# Mutating a minibinder against uroporphyrin-III C-methyltransferase

The target is a Lactobacillales protein annotated as uroporphyrin-III C-methyltransferase, possibly a single domain of it. The binding site is mostly helical, with contributions from a strand and nearby loops.

Target sequence: MPQIKLIRAYDQAAVKRASGYKILVDRLWPRGLAKADLPYQWWLKELAPSSELRKWFNHQDERYPEFKQRYLAEIAANPLSAAVLDFISLCLQSEDVILIYGAKNEQHNQAVVLKAWLEQKLE

Starting binder, 90 residues: MKKEFRKELKRLTRMIAALPPSDPNRYKLINILLFFLEFAHKRGKMDKKTYKKIARKLLKHAKESYKADPENREELRKMIERLEKILKSN

Co-folded model of the target and the binder:
């Protein structure tokens, strides 16, 4: 059964090896990676956390519970979210969806929040 | 699957048409629908006639937005080129 998976952009071997539709979910391009070195099909910066929220979070793990709630609110208010959800639902009928993210903390980042939101909406 | 897919196309088309050409979200919705079309066509879920018919509609919308949305002009230029390629393909 196709699933939504998270792979860190800097684990280039894992990104290249992964089978599925590959979406970069960072607002900014991952530092130090050439575009030719990251096999993505869609750079979805329009649904990434706002610059304000990203700067406020500033990788401070103690802020992650509030970051999660605020990012979920941003997703809910974004007029593109329904269309993105529809596309991902279509992809999942036949292949995995790979969310590619740059953050060091693999547990406390925006891709984790987005994956959970997508999974809840698709249930 | 074909029925559900058709409903989503109609919905996205209505969302695009409901936005003024100057609205920056219009370009972004056109782009999402183009990803939708290319995905469906590549997997054999959509015949070539239907694919080109929808691509022509998106090209019209993209050209309207190109004129009205100067902040996204370069992205819209690339989108127009991509759509024209689709329409020329066999």

The site combines hydrophobic target residues, including W42, L80, A83, F87 and L90, with polar ones such as D86, Q93 and E95. The binder meets them with its first two helices.

All structures and binding effects described here are predicted by computation rather than measured in a laboratory. Each design is built from and compared with the reference, the best design so far.

## Design 1: E8->R

E8, on binder helix 1, sits close to the target's D86, another negative charge. The mutation is predicted to stabilize the complex, and this design becomes the reference. R8 forms a salt bridge with D86 and a hydrogen bond to target S89, while binder L12 also reaches D86. Turning repulsion into attraction is the likely benefit.

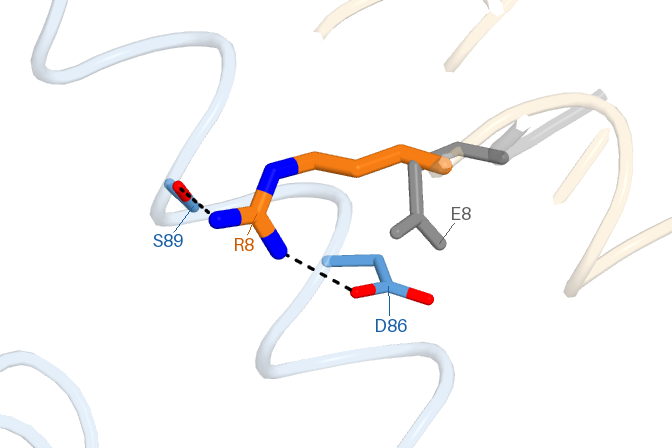
E8->R near target D86 and S89, with the old side chain gray, the new one orange and target residues blue. Only one of the repeated predictions is pictured each time, with dashes for its possible hydrogen bonds; the text follows the consensus of the predictions, so the two can differ.

## Design 2: F36->L/R43->G

On binder helix 2, F36 rests against target D86, F87 and L90, and R43 pairs with target E95. Together the mutations are predicted to destabilize the complex, so neither is kept. L36 no longer reaches D86, G43 makes no lasting contact, and binder F39 loses L90. Reduced packing, the missing salt bridge or glycine's poor helix propensity could each contribute.

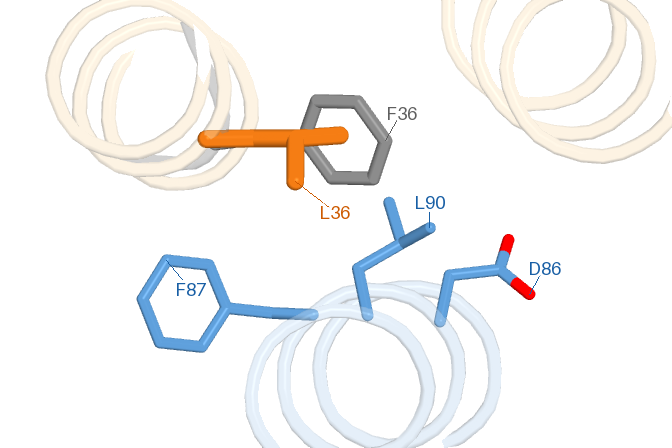
F36->L beside target D86, F87 and L90.

## Design 3: F35->R

F35, on binder helix 2, lies against target W42 and F87. Arginine is predicted to stabilize the complex and is carried forward. It keeps both contacts and adds a hydrogen bond to the backbone of target Q41. Its flexible stem probably covers the rings while its tip reaches a polar partner.

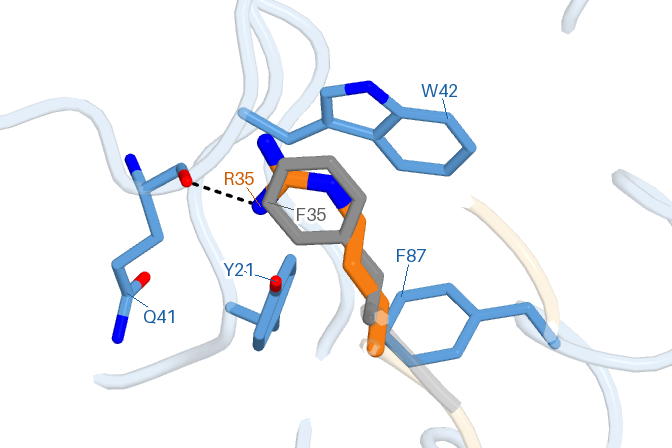
F35->R among target Y21, Q41, W42 and F87.

## Design 4: F39->H

Binder F39, a helical turn further on, nestles among target Y21, F87, L90, C91 and E95. This mutation is predicted to destabilize the complex and is dropped. H39 hydrogen-bonds to E95 but loses Y21, suggesting that a smaller, more polar ring fills this largely hydrophobic patch less well.

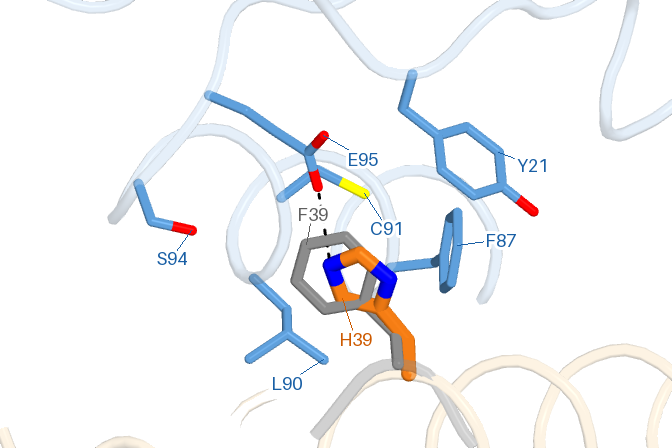
F39->H with target Y21, F87, L90, C91 and E95.

## Design 5: R11->K

R11, on binder helix 1, forms a salt bridge with target D86. Lysine is predicted to destabilize the complex, so arginine stays. K11 only grazes D86, and binder K45 loses its hydrogen bond to target Q93. Charge alone seems insufficient here without arginine's reach and broad guanidinium group.

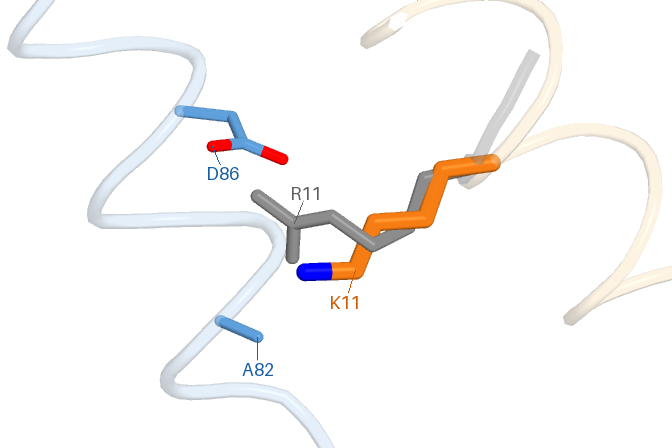
R11->K near target A82 and D86.

## Design 6: R43->Q

Binder R43 makes its salt bridge to target E95 from late in helix 2. Predicted stability is about the same with glutamine, and the reference stands. Q43 hydrogen-bonds to target S94 and E95, which may compensate for the lost charge pair.

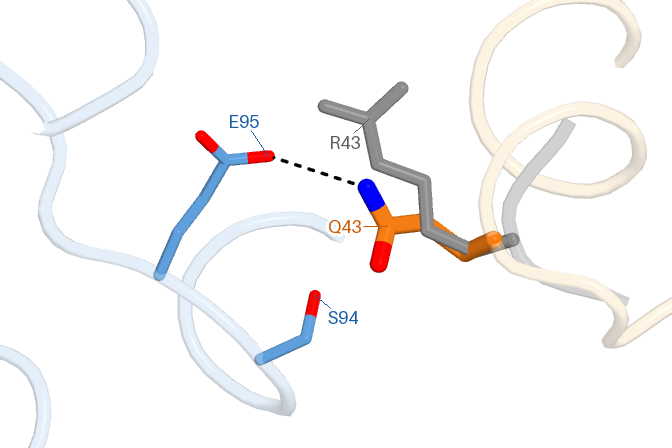
R43->Q beside target S94 and E95.

## Design 7: I32->V

I32, on binder helix 2, touches target W42, L80 and A83. Shortening it is predicted to destabilize the complex, and isoleucine is retained. V32 holds W42 and A83 but misses L80, probably leaving this hydrophobic space underfilled.

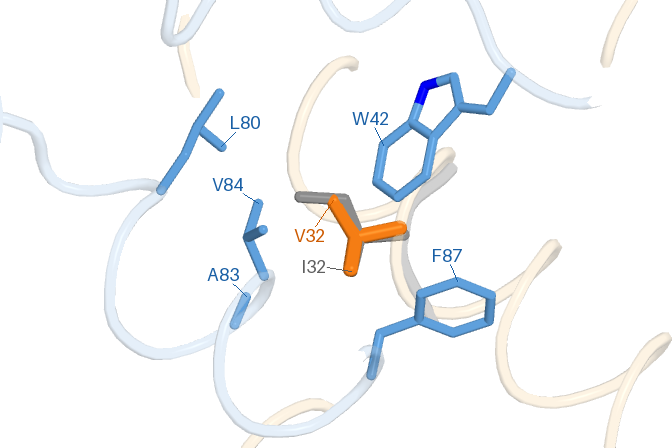
I32->V among target W42, L80, A83, V84 and F87.

## Design 8: L29->I

Early in binder helix 2, L29 leans on target L80. The swap is predicted to leave stability essentially unchanged and is not adopted. I29 still contacts L80, so either isomer seems adequate. Binder L12 gains target D86 while binder I32 loses L80, a sign that this lost contact may not fully explain design 7.

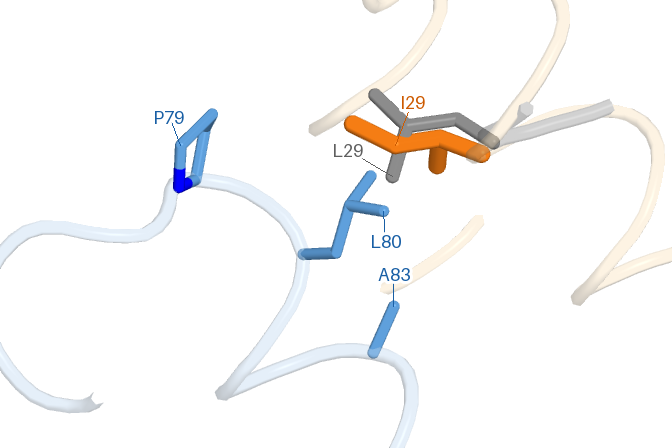
L29->I near target P79, L80 and A83.

## Design 9: K45->N

K45, in a binder loop, donates a hydrogen bond to target Q93. Asparagine is predicted neither to stabilize nor to destabilize the complex appreciably, so K45 stays. N45 lacks that bond and merely brushes target L90. The bond probably contributes little, as is common when water competes for polar groups.

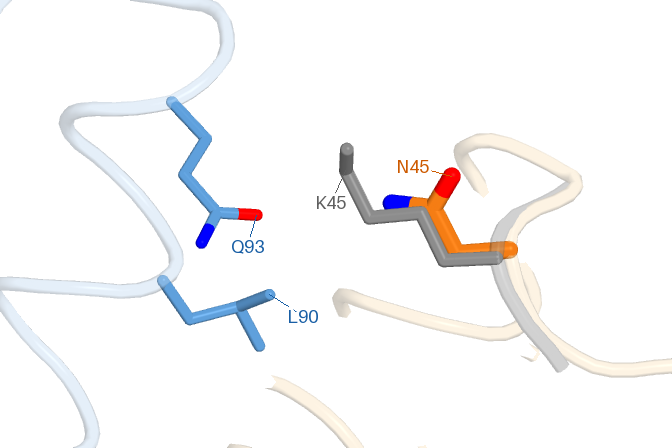
K45->N with target L90 and Q93.

## Design 10: K28->N

K28, on binder helix 2, lies along target E46 and L80. Little change in stability is predicted, and the reference holds. N28 touches the same residues, which suggests that lysine's charge is not needed here.

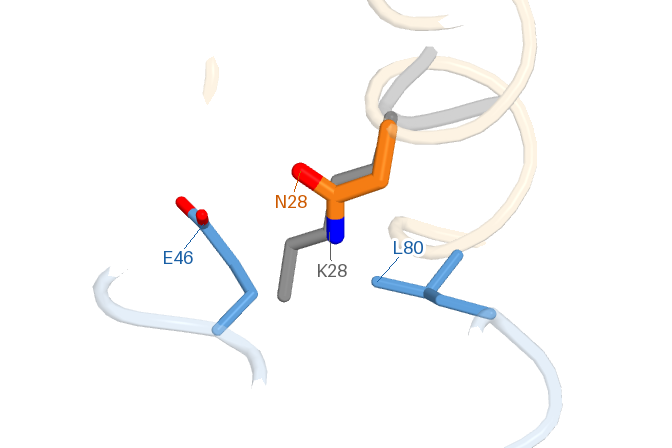
K28->N beside target E46 and L80.

## Design 11: I32->K

In the reference, binder I32 sits against target W42, L80 and A83. Lysine is predicted to destabilize the complex severely and is rejected. No reliable binding arrangement emerges, so its contacts are unknown. A plausible cause is the cost of burying a charge among hydrophobic side chains.

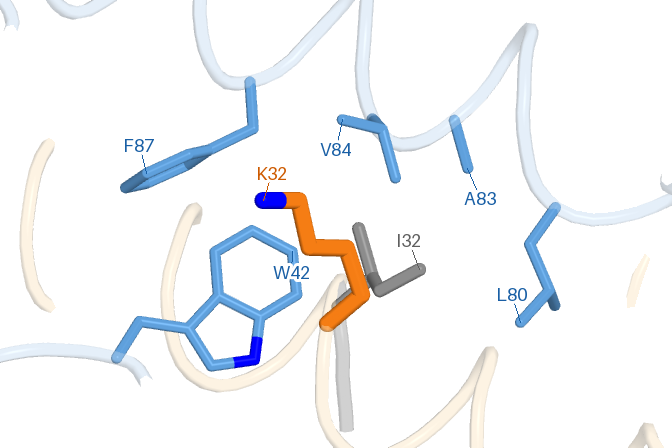
I32->K, overlaid on the reference's pose, with target W42, L80, A83, V84 and F87.

## Design 12: F39->Y

The ring of binder F39 contacts target Y21, F87, L90, C91 and E95. With tyrosine the complex is predicted to be about as stable, and F39 remains. Y39 hydrogen-bonds to E95, as histidine does, but also keeps Y21. The comparison suggests that a full-sized ring matters more than the added bond.

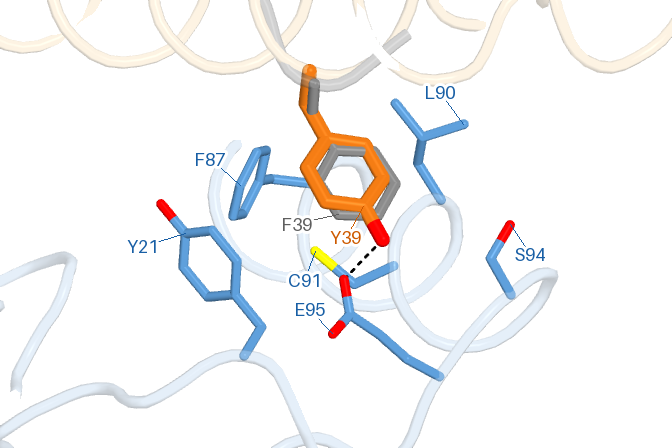
F39->Y among target Y21, F87, L90, C91 and E95.

## Design 13: R35->W

Binder R35 covers target W42 and F87 and bonds to the Q41 backbone. Tryptophan is predicted to destabilize the complex greatly and is discarded. W35 touches all of these but lacks the hydrogen bond; binder F36 also loses target D86, and binder K45 loses target Q93. The rigid, bulky ring may nudge helix 2 out of place.

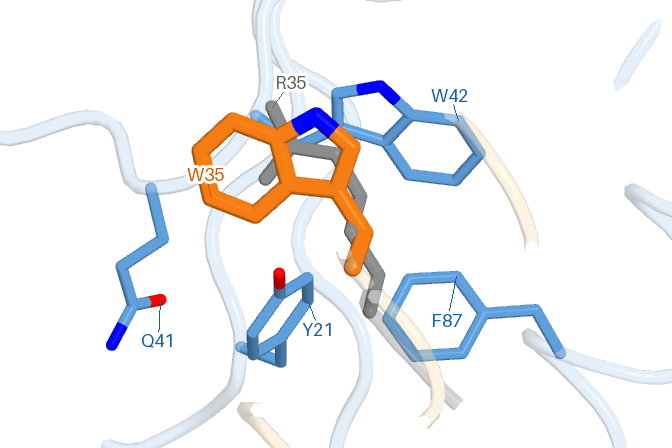
R35->W with target Y21, Q41, W42 and F87.

## Design 14: R11->Y/L29->V

Binder R11 pairs with target D86, and binder L29 contacts target L80. The combination is predicted to destabilize the complex strongly, leaving the reference in place. Y11 finds no steady partner and V29 scarcely reaches L80, although binder M1 now touches target Q93. Design 5 makes the lost salt bridge a likely contributor, but each mutation's share is unknown.

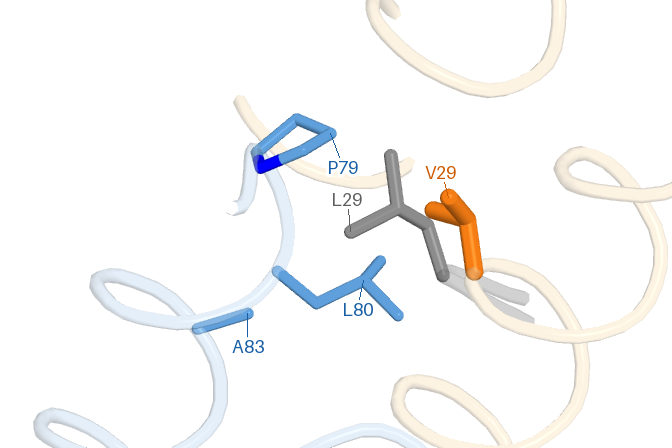
L29->V near target P79, L80 and A83.

## Design 15: F5->N/R43->F

F5, on binder helix 1, rests on target L90, while binder R43 pairs with target E95. These mutations are predicted to stabilize the complex, and both enter the reference. N5 hydrogen-bonds to target Q93, F43 lies across target S94 and E95, and binder F39 gains S94.

Meanwhile, binder R8 and K45 lose their hydrogen bonds to target S89 and Q93 respectively, and binder I32 loses target L80. The new contacts may outweigh these losses, but neither mutation can be credited alone.

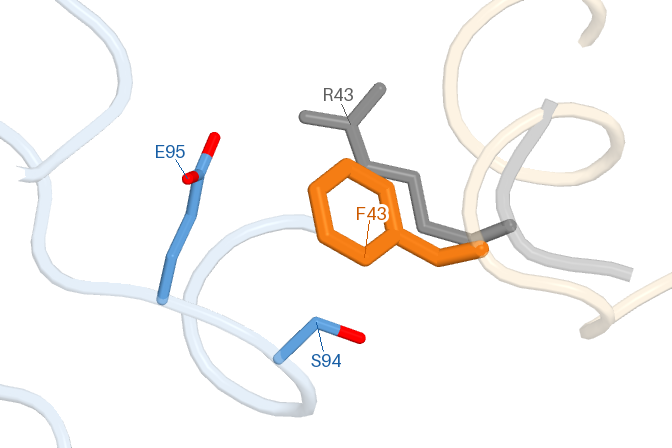
R43->F beside target S94 and E95.

## Design 16: R35->L/F43->H

Binder R35 now hydrogen-bonds to target Y21 as well as the Q41 backbone, while covering W42 and F87. Binder F43 touches target S94 and E95. The pair is predicted to leave stability much as it is and is not adopted. L35 keeps only W42 and F87, and H43 only S94. The contacts do not explain this tolerance; perhaps avoiding a bulky ring at position 35 matters more than hydrogen bonding.

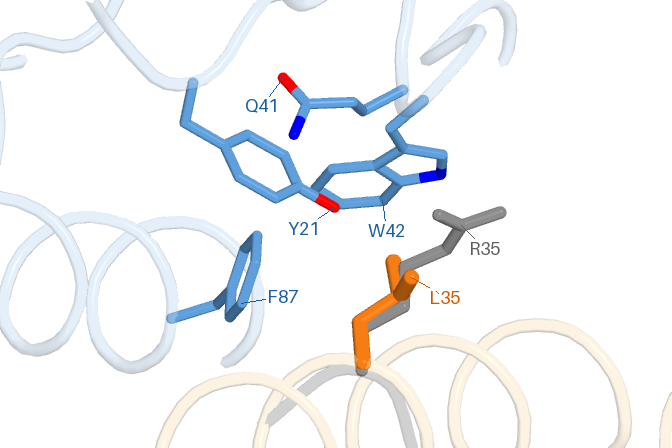
R35->L among target Y21, Q41, W42 and F87.

## The final design

The best design is design 15, carrying F5->N/E8->R/F35->R/R43->F. Together these mutations are predicted to stabilize the complex greatly relative to the start, and the interface is modelled with confidence.

Final sequence: MKKENRKRLKRLTRMIAALPPSDPNRYKLINILLRFLEFAHKFGKMDKKTYKKIARKLLKHAKESYKADPENREELRKMIERLEKILKSN

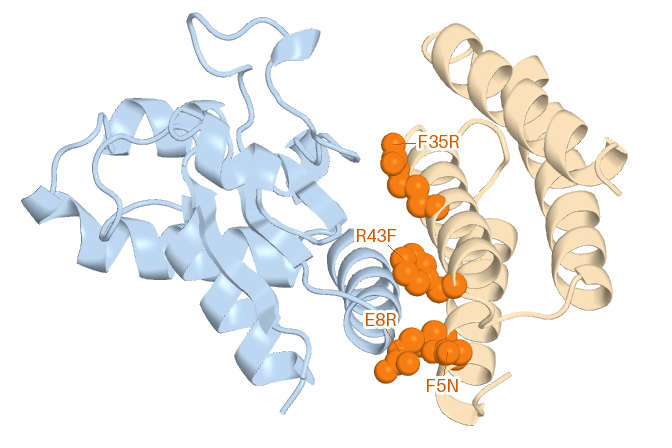
The final complex, with the target pale blue, the binder pale orange and side chains that differ from the start as orange spheres.

## What this target wants from a binder

The predictions favor a hydrophobic face on binder helix 2: isoleucine at 32 against target W42 and A83, and phenylalanine or tyrosine at 39 against target Y21, F87 and L90. Binder F36 probably belongs here too, though it is never mutated alone. On helix 1, they favor arginines at 8 and 11, facing target D86.

Binder position 35 suits arginine, and apparently leucine, while 29 accepts leucine or isoleucine. Positions 28, 43 and 45 allow some variation, and N5 with F43 is favored as a pair. The predictions argue against an acid at 8, lysine at 11, a shorter or charged side chain at 32, bulky aromatics at 35 and histidine at 39.